Target, addiction module toxin RelE from Bacteroidia (possibly one domain of it): MRIISKKALQDFYSQYPDSKIPLENWYRIVKKEQWTCFTDIKKTFNTVDNVGNKRYIFNIKGNDYRIVTIIQFTI
Starting antibody Fv, with heavy-chain residues marked H:, light-chain residues marked L:, and each chain numbered sequentially: VH: EVQLQQSGVELVRAGSSVKMSCKASGYTITGSNINWVKQRPGQGLEWIGYNNAHNGNIAYNEKFKGKTTLTVDKSSSTAYMQLRSLTSEDSAVYFCARPLEPLFSPSKPYWGQGTTLTVSS VL: DIQMTQIPSSLSASLGDRVSISCRASQDVDVYLNWYQQKPDGTIKLLIYFTKLLDSGVPSRFSGSGSGTDYSLTISNLEQEDIATYFCQQINSYPVTFGGGTKLEIK

Backbone model:
Amino acid sequence: MRIISKKALQDFYSQYPDSKIPLENWYRIVKKEQWTCFTDIKKTFNTVDNVGNKRYIFNIKGNDYRIVTIIQFTI
Amino acid sequence: EVQLQQSGVELVRAGSSVKMSCKASGYTITGSNINWVKQRPGQGLEWIGYNNAHNGNIAYNEKFKGKTTLTVDKSSSTAYMQLRSLTSEDSAVYFCARPLEPLFSPSKPYWGQGTTLTVSS
Amino acid sequence: DIQMTQIPSSLSASLGDRVSISCRASQDVDVYLNWYQQKPDGTIKLLIYFTKLLDSGVPSRFSGSGSGTDYSLTISNLEQEDIATYFCQQINSYPVTFGGGTKLEIK
Repeated sequence: MRIISKKALQDFYSQYPDSKIPLENWYRIVKKEQWTCFTDIKKTFNTVDNVGNKRYIFNIKGNDYRIVTIIQFTI
Repeated sequence: EVQLQQSGVELVRAGSSVKMSCKASGYTITGSNINWVKQRPGQGLEWIGYNNAHNGNIAYNEKFKGKTTLTVDKSSSTAYMQLRSLTSEDSAVYFCARPLEPLFSPSKPYWGQGTTLTVSS
Repeated sequence: DIQMTQIPSSLSASLGDRVSISCRASQDVDVYLNWYQQKPDGTIKLLIYFTKLLDSGVPSRFSGSGSGTDYSLTISNLEQEDIATYFCQQINSYPVTFGGGTKLEIK
């Protein structure tokens, strides 16, 4: 599973300080998870969207922020 | 509640300059990329560029380099676009916007109502 | 620059009809494709982002699809309020570019 870099996360919440704690919580959860399919992600983040081409969109701090990720599942 | 409020109609002479405003209300502009878009009458939309007031990054569409200057006043939460050496080709509606970004973005895009520029000879 | 070609440039349809608007990119835009509505008064709003996701408050009669270079917007069960010009936009690479627009009229 490939996750956006921590540097990119830090660059974003330097611009949007109220996103820092929600994004750090999101990152911590995503790093621990061992997702094998989209359904697994949705159990943890029920608002996540699959938009194709391995791209998944997460909502952060309710509906205040979005993250576009590339996720490759390991079987 | 969150709005981008643009300056009104501008009527200016050819050869002069104009500076139009885009004021953020309901949030602080210093945390976002403000984009500018041109629409001539009956025409499509052209992206002019953006200004990120937080990190100072500015990008211009090459077609508008040299024509435009993008600035931000953090204290008033207002973005500005200056157009210089005006010609009739600059007569258009100009929008400011906080669009969705490819990797990270605020979830709510906002478009200003547009500023109509008319350039007379 | 990525060129965005919209087809048709205008169309006329009846209330209750289903219409589709095509948007083709000169290069793969990796689903980074948005749709906007511009009402006759000139106001612009986002309808669809990332090819198929509806923006908040957009009726479900709007749908988007596509991948690679070929994308479409579908409006089912046309209503009077759908009189507008529709634009696609790619945000995959700079400069951001828009389609030429599709003017929808209700006859």

Structures and binding outcomes alike are computed here, and nothing has been measured. Each design is built from the baseline, the best design so far, which at first is the starting antibody.

Design 1: F to I at position H:104

Position H:104 lies in CDR-H3, the heavy chain's third loop. The change swaps a large aromatic ring for a smaller, branched aliphatic side chain. What H:F104 touches cannot be said, because the model finds no clear placement for the starting antibody.

Regarding the target, the variant is predicted to be a far better binder than the baseline, and it becomes the new baseline. H:I104 now sits against target I4, F12, L23 and I67, a greasy patch built from a loop, two helices and a strand. A compact hydrophobic side chain probably suits this pocket better than a bulky ring.

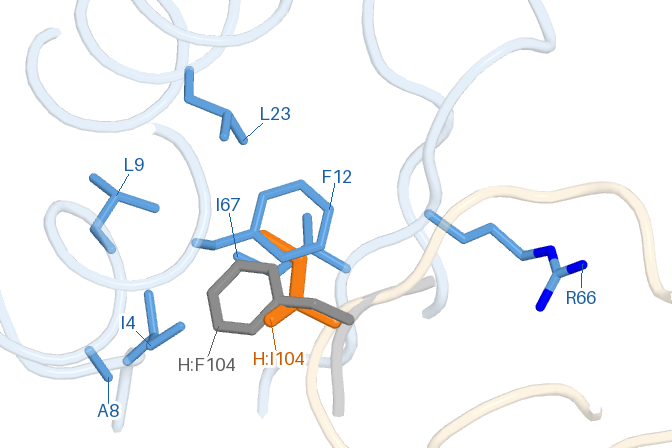
H:F104 changed to I, with the old side chain in gray, the new one in orange and target residues including I4, F12, L23 and I67 in blue. In every panel, a dashed line is a polar contact in that particular model; the discussion ignores those that don't recur across predictions.

Design 2: H to N at position H:54, Y to T at position L:49

H:H54, in CDR-H2, hydrogen-bonds to the side chain and backbone of target S14 and rests on S14 and Q15. L:Y49, a framework residue, lies against target R66. Both replacements are smaller and polar.

Computed for this pair: weaker binding to the target, so the baseline stays. H:N54 keeps only its contact with Q15, and L:T49 hardly reaches R66. The backbone hydrogen bond from H:S107 to R66 also disappears. Shorter side chains probably leave both sites less well covered, though the pair does not show which change matters more.

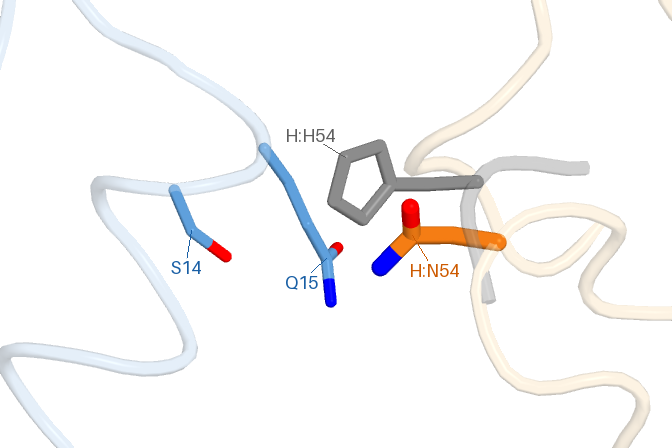
H:H54 changed to N, beside target S14 and Q15.

Design 3: H to I at position H:54, L to G at position H:100, S to V at position H:105, D to S at position L:30

Besides H:H54 with its S14 and Q15 contacts, this design alters H:L100, which lies on target R66, and H:S105, whose backbone bonds to the backbone of R66. In CDR-L1, L:D30 hydrogen-bonds to target N53 and packs against R55.

Built from the baseline, this design is predicted to be much the weaker binder toward the target, and it is set aside. The model no longer places the antibody clearly, so there are no new contacts to read. Losing a charge near R55 and a large side chain near R66 may both hurt, but four changes at once cannot be separated.

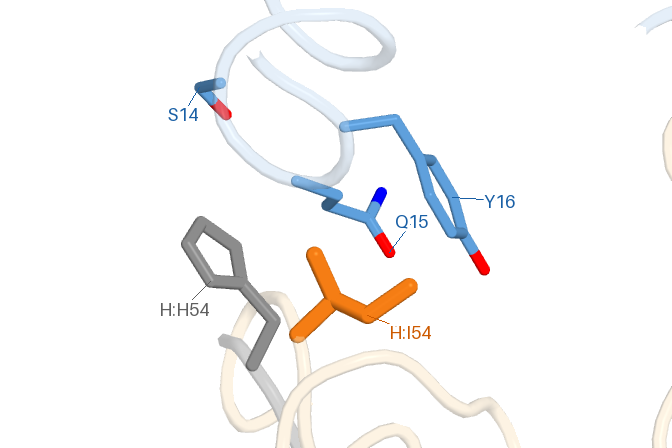
H:H54 changed to I, laid onto the earlier design's pose near target S14, Q15 and Y16.

Design 4: S to D at position H:32, H to F at position H:54

H:S32, in CDR-H1, hydrogen-bonds to target Y16. H:H54 still holds S14 and Q15 through hydrogen bonds and packing. One change adds a negative charge, and the other trades a polar ring for a hydrophobic one.

The pair is expected to improve binding, and both changes are carried forward. H:D32 keeps the hydrogen bond to Y16, while H:F54 gives up those to S14 but still packs on S14 and Q15. An aromatic ring probably covers this helical edge well even without hydrogen bonds, though the gain belongs to the pair.

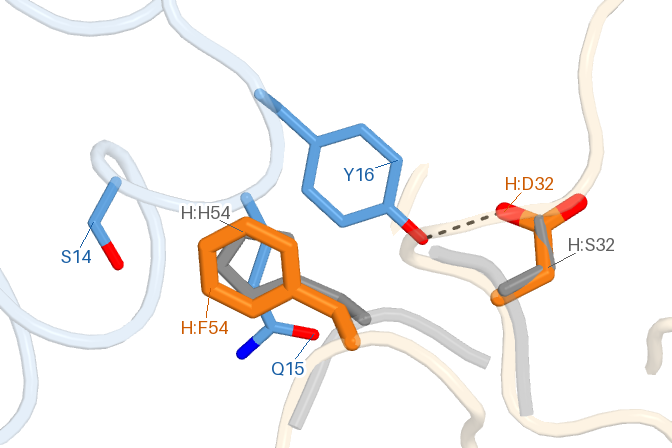
H:S32 changed to D and H:H54 changed to F, near target S14, Q15 and Y16.

Design 5: I to F at position L:91

L:I91 is in CDR-L3 and has no steady contact with the target. The change puts an aromatic ring in place of a branched aliphatic side chain.

When F goes into the binder at L:91, predicted affinity for the target falls sharply, and the baseline is kept. The model gives no clear placement for the variant. Since the old residue touches nothing on the target, the contacts do not explain this result.

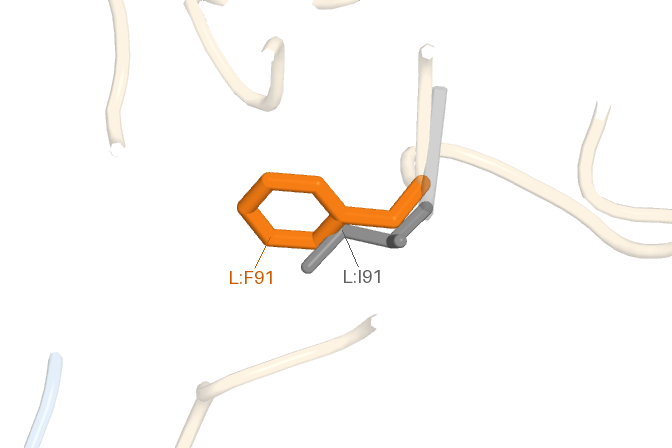
L:I91 changed to F, with no target residue close enough to be drawn.

Design 6: F to Y at position H:54, P to M at position H:106

H:F54 packs on target S14 and Q15. H:P106, in CDR-H3, sits against target F12, Y16 and Y65. The first change adds a hydroxyl, and the second replaces a compact, rigid residue with a long, flexible one.

Regarding the target, this variant is predicted to be a far worse binder than the baseline, which stands. H:Y54 gains a hydrogen bond to the backbone of S14 but packs only on Q15. H:M106 loses F12, and H:L103 loses its contact with I4. The flexible side chain may fill the space near F12 less well than proline, but neither change is tested alone.

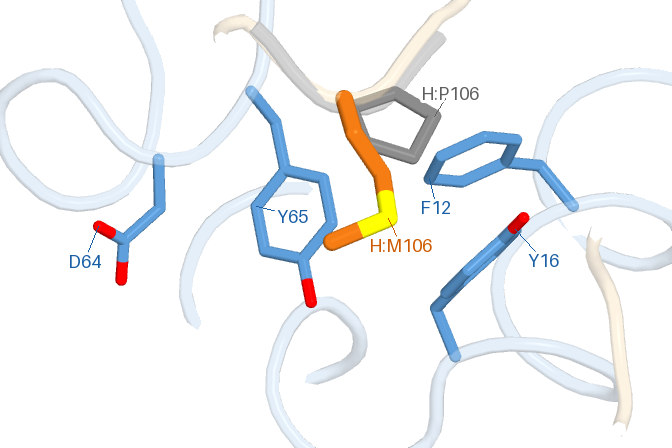
H:P106 changed to M, near target F12, Y16, D64 and Y65.

Design 7: S to H at position H:107

H:S107 is a small residue with many partners. Its side chain hydrogen-bonds to the backbone of target N63 and Y65, its backbone bonds to the backbone of D64 and to R66, and it packs on D64 and R66.

Computed for S to H at H:107: weaker binding to the target, and the baseline remains. The backbone bonds survive, and histidine adds packing on N63 and a side-chain hydrogen bond to R66. Serine's bonds to the backbone of N63 and Y65 are gone. The likely reason is size, with the larger ring unable to replace what a small hydroxyl does here.

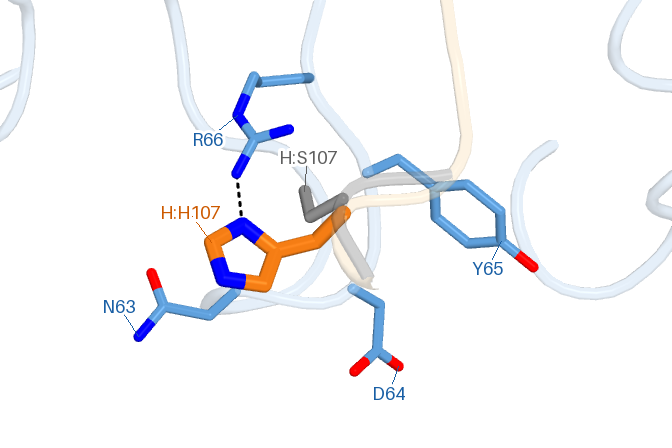
H:S107 changed to H, near target N63, D64, Y65 and R66.

Design 8: G to M at position H:31, Y to R at position L:49

H:G31, in CDR-H1, makes a backbone hydrogen bond to target Y16. L:Y49 now both hydrogen-bonds to and packs on target R66. The changes add a long side chain at the first site and a positive charge at the second.

Built from the baseline, this design is predicted to be far the weaker binder toward the target, and neither change is kept. No clear placement emerges. Placing arginine near R66 sets like charges close together, a plausible cost, although the change at H:31 may contribute as much.

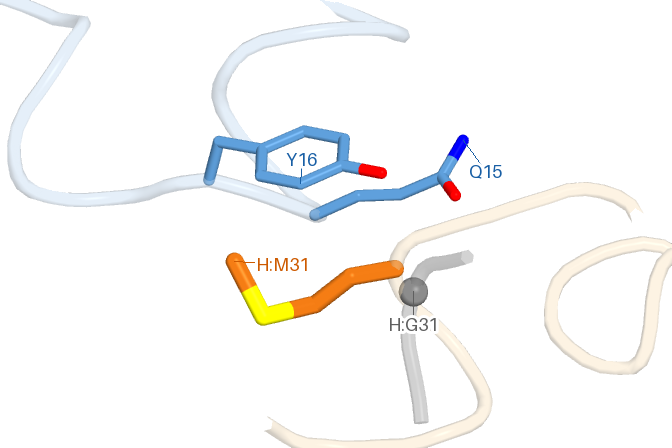
H:G31 changed to M, near target Q15 and Y16.

Design 9: L to I at position H:103, Y to F at position L:49

H:L103 packs on target I4, and its backbone bonds to the backbone of V68. L:Y49 again offers R66 both a hydrogen bond and its ring. Both changes are modest, one moving a branch and the other removing a hydroxyl.

The pair is expected to leave binding about as it is, so the baseline does not move. H:I103 keeps both of its contacts, and L:F49 still packs on R66 without the hydrogen bond. The aromatic face probably matters more at L:49 than the hydroxyl.

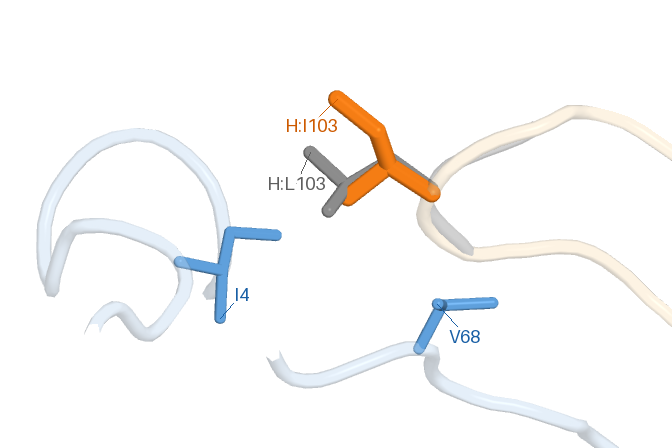
H:L103 changed to I, near target I4 and V68.

Design 10: P to Q at position H:102, S to P at position H:105, S to R at position H:107, Y to S at position L:32

H:P102 only grazes target V68. H:S105 pairs backbone to backbone with R66, and H:S107 holds N63, D64, Y65 and R66. L:Y32, in CDR-L1, hydrogen-bonds to target R55.

When these four changes go into the binder, predicted affinity for the target falls steeply, and the baseline is retained. The variant has no clear placement. Proline lacks a backbone N–H and arginine brings positive charge toward R66, so either could disturb this stretch, but the blame cannot be divided.

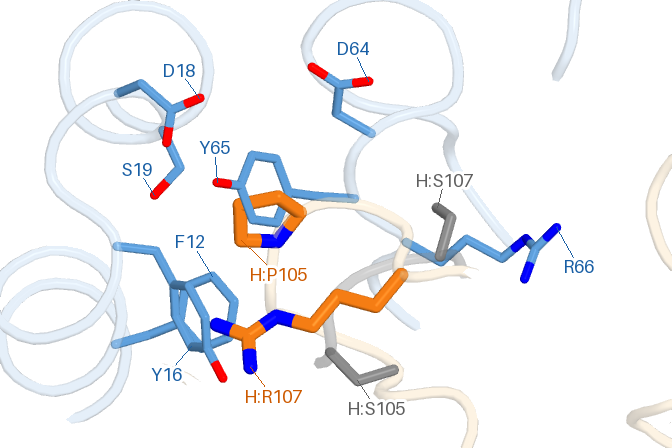
H:S105 changed to P and H:S107 changed to R, laid onto the earlier design's pose near target D64, Y65 and R66.

Design 11: P to L at position H:99, L to Y at position H:103, P to T at position H:109, Y to F at position L:32

H:P99 and H:P109 have no steady target contact. H:L103 packs on target I4 and pairs with the backbone of V68, while L:Y32 hydrogen-bonds to R55.

Regarding the target, this variant is predicted to be a better binder than the baseline, and all four changes are carried forward. H:Y103 keeps the earlier contacts and adds packing on V68. L:F32 exchanges its bond to R55 for packing on V68. Contacts from L:V31 to G52 and from L:F50 to V51 are lost. More aromatic surface around V68 is a likely contributor, though no single change can claim the gain.

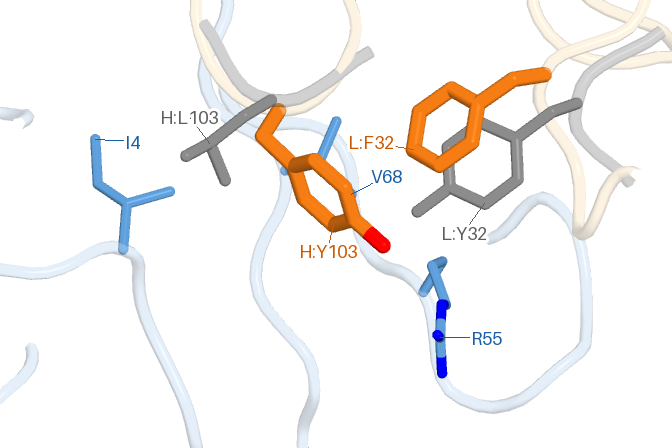
H:L103 changed to Y and L:Y32 changed to F, near target I4, R55 and V68.

Design 12: D to S at position H:32, Y to L at position H:103

H:D32 hydrogen-bonds to target Y16. H:Y103 packs on I4 and V68 and keeps its backbone pairing with V68. Both changes restore residues seen earlier.

Computed for this pair: weaker binding to the target, so the baseline stands. H:S32 packs on Y16 without the hydrogen bond, and H:L103 keeps only its backbone pairing. L:F32 gains contact with R55. The smaller side chain at H:103 probably covers I4 and V68 less well, but the loss is shared with H:32.

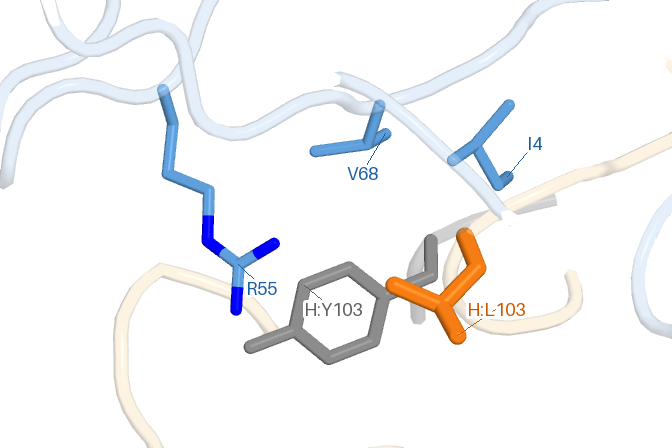
H:Y103 changed to L, near target I4, R55 and V68.

Design 13: S to Q at position H:107, Y to W at position L:49

H:S107 now hydrogen-bonds to the backbone of target N63, D64 and Y65, besides its own backbone bonds to D64 and R66. L:Y49 bonds to and packs on R66. Both replacements are larger.

Built from the baseline, this design is predicted to be the weaker binder toward the target, and it is not adopted. H:Q107 reaches the R66 side but keeps only N63 among its side chain's backbone partners. L:W49 packs on I57 and R66 without the hydrogen bond. Nearby, H:Y103 and L:F32 both lose V68. Extra bulk probably shifts neighboring contacts.

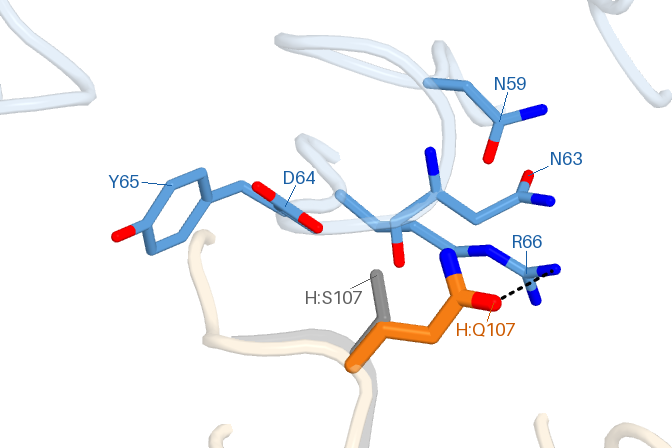
H:S107 changed to Q, near target N63, D64, Y65 and R66.

Design 14: R to K at position H:98, I to R at position H:104

H:R98 makes only marginal contact with target Y16. H:I104 fills the patch formed by I4, F12, L23 and I67. The second change places a long, charged side chain there.

The pair is expected to weaken binding, and the baseline holds. H:R104 still packs on F12 and I67 but loses I4 and L23, and H:K98 has no steady contact. A positive charge is probably poorly suited to such hydrophobic surroundings.

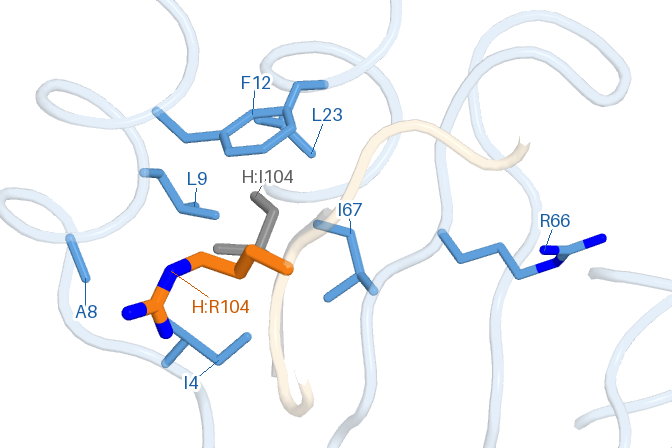
H:I104 changed to R, near target I4, F12, L23 and I67.

Design 15: N to I at position H:57, L to M at position H:99, D to L at position L:30, F to Y at position L:32

H:N57 and H:L99 have no steady target contact. L:D30 hydrogen-bonds to target N53 and forms a salt bridge with R55, while L:F32 packs on V68.

When these changes go into the binder, predicted affinity for the target holds at about the same level, and the baseline is unchanged. L:L30 barely meets N53 and R55, but L:Y32 bonds to and packs on R55. The new tyrosine contacts may offset the lost salt bridge.

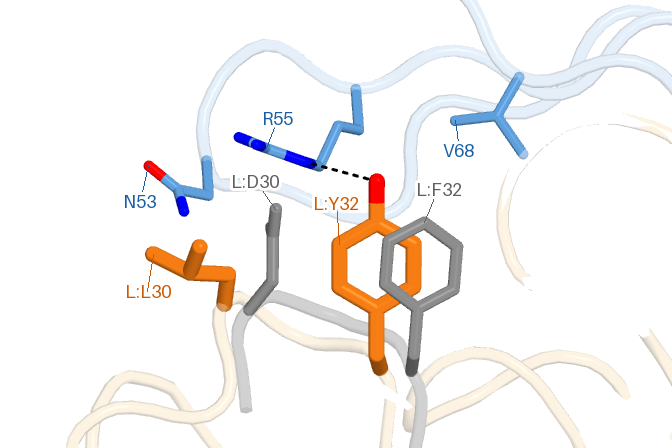
L:D30 changed to L and L:F32 changed to Y, near target N53, R55 and V68.

Design 16: I to F at position L:91

This is the change from Design 5, now made in a different baseline. L:I91 still has no steady target contact.

Regarding the target, the variant is predicted to be about as good a binder as the baseline, which is kept. L:F91 touches nothing steadily either. L:F50 gains V51 while L:F32 loses V68. The contacts do not explain why the same change fares so differently in the two settings.

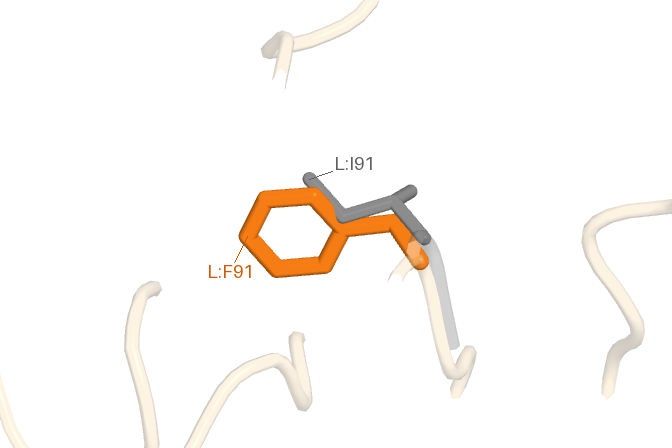
L:I91 changed to F in the later baseline, with no target residue close enough to be drawn.

Design 17: S to W at position H:105, P to Y at position H:106

H:S105 pairs backbone to backbone with target R66, and H:P106 packs on F12, Y16 and Y65. Both changes introduce large aromatic rings.

Computed for this pair: far weaker binding to the target, and the baseline remains. H:W105 keeps the backbone pairing and adds packing on I57, R66, I67 and V68, yet H:Y106 loses F12. H:S107 loses its packing on D64 and its bond to the backbone of Y65. Two bulky rings probably crowd this stretch, so added contacts do not guarantee a better prediction.

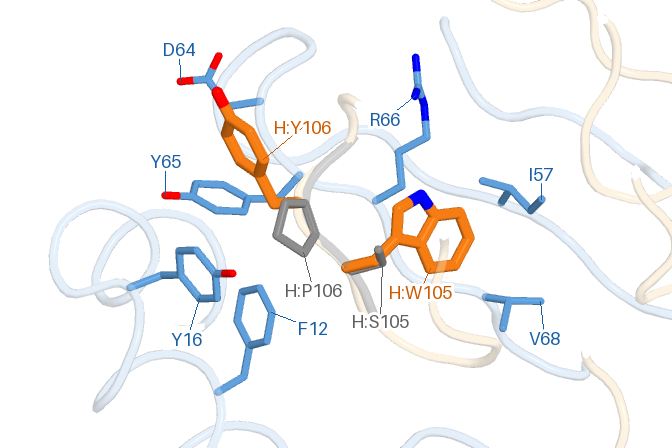
H:S105 changed to W and H:P106 changed to Y, near target F12, Y16, R66 and V68.

Design 18: N to T at position H:55, Y to M at position H:103

H:N55, in CDR-H2, barely meets target Q15. H:Y103 packs on I4 and V68 and pairs with the backbone of V68.

Built from the baseline, this design is predicted to be neither clearly stronger nor clearly weaker toward the target, so it does not displace the baseline. H:T55 packs on Q15, and H:M103 keeps V68 but loses I4. A long, flexible hydrophobic side chain can probably stand in for much of the tyrosine.

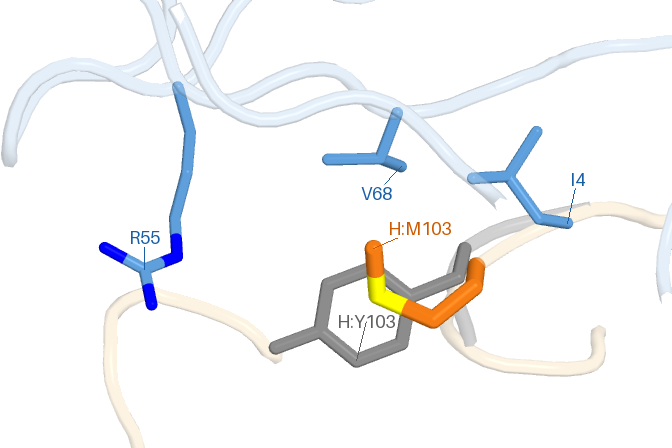
H:Y103 changed to M, near target I4, R55 and V68.

The best design overall is the one formed in Design 11, predicted to bind far better than the starting antibody: VH: EVQLQQSGVELVRAGSSVKMSCKASGYTITGDNINWVKQRPGQGLEWIGYNNAFNGNIAYNEKFKGKTTLTVDKSSSTAYMQLRSLTSEDSAVYFCARLLEPYISPSKTYWGQGTTLTVSS VL: DIQMTQIPSSLSASLGDRVSISCRASQDVDVFLNWYQQKPDGTIKLLIYFTKLLDSGVPSRFSGSGSGTDYSLTISNLEQEDIATYFCQQINSYPVTFGGGTKLEIK

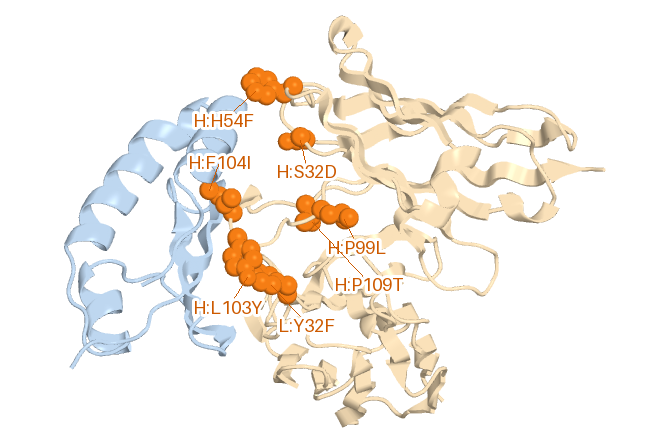
The whole final complex, with the target in pale blue, the binder in pale orange and the side chains that differ from the start as orange spheres.

What this target wants from a binder

The predictions favor a heavy-chain third loop that carries most of the interface. At H:104 they favor a compact hydrophobic side chain against I4, F12, L23 and I67; a large ring fares far worse there, and a charged residue also looks unfavorable. At H:103, tyrosine or methionine can cover V68.

H:S105, H:P106 and H:S107 are best left alone. Serine at H:107 has the clearest support, since histidine alone weakens predicted binding. Every replacement tried at H:105 or H:106 belongs to a much weaker combination, so caution is sensible, but the individual costs are unknown.

Around S14, Q15 and Y16, the favored pair is phenylalanine at H:54 with aspartate at H:32, never tested apart. On the light chain, L:49 favors an aromatic ring over R66, with tyrosine or phenylalanine preferred; a small or positively charged residue there appears only in weaker designs. At L:32, phenylalanine and tyrosine both seem workable, one meeting V68 and the other R55. The salt bridge from L:D30 to R55 looks useful but replaceable.

Above all, the predictions favor matching hydrophobic side chains to the greasy patch, keeping residues small where the loop runs along N63 to R66, and avoiding added positive charge near R66.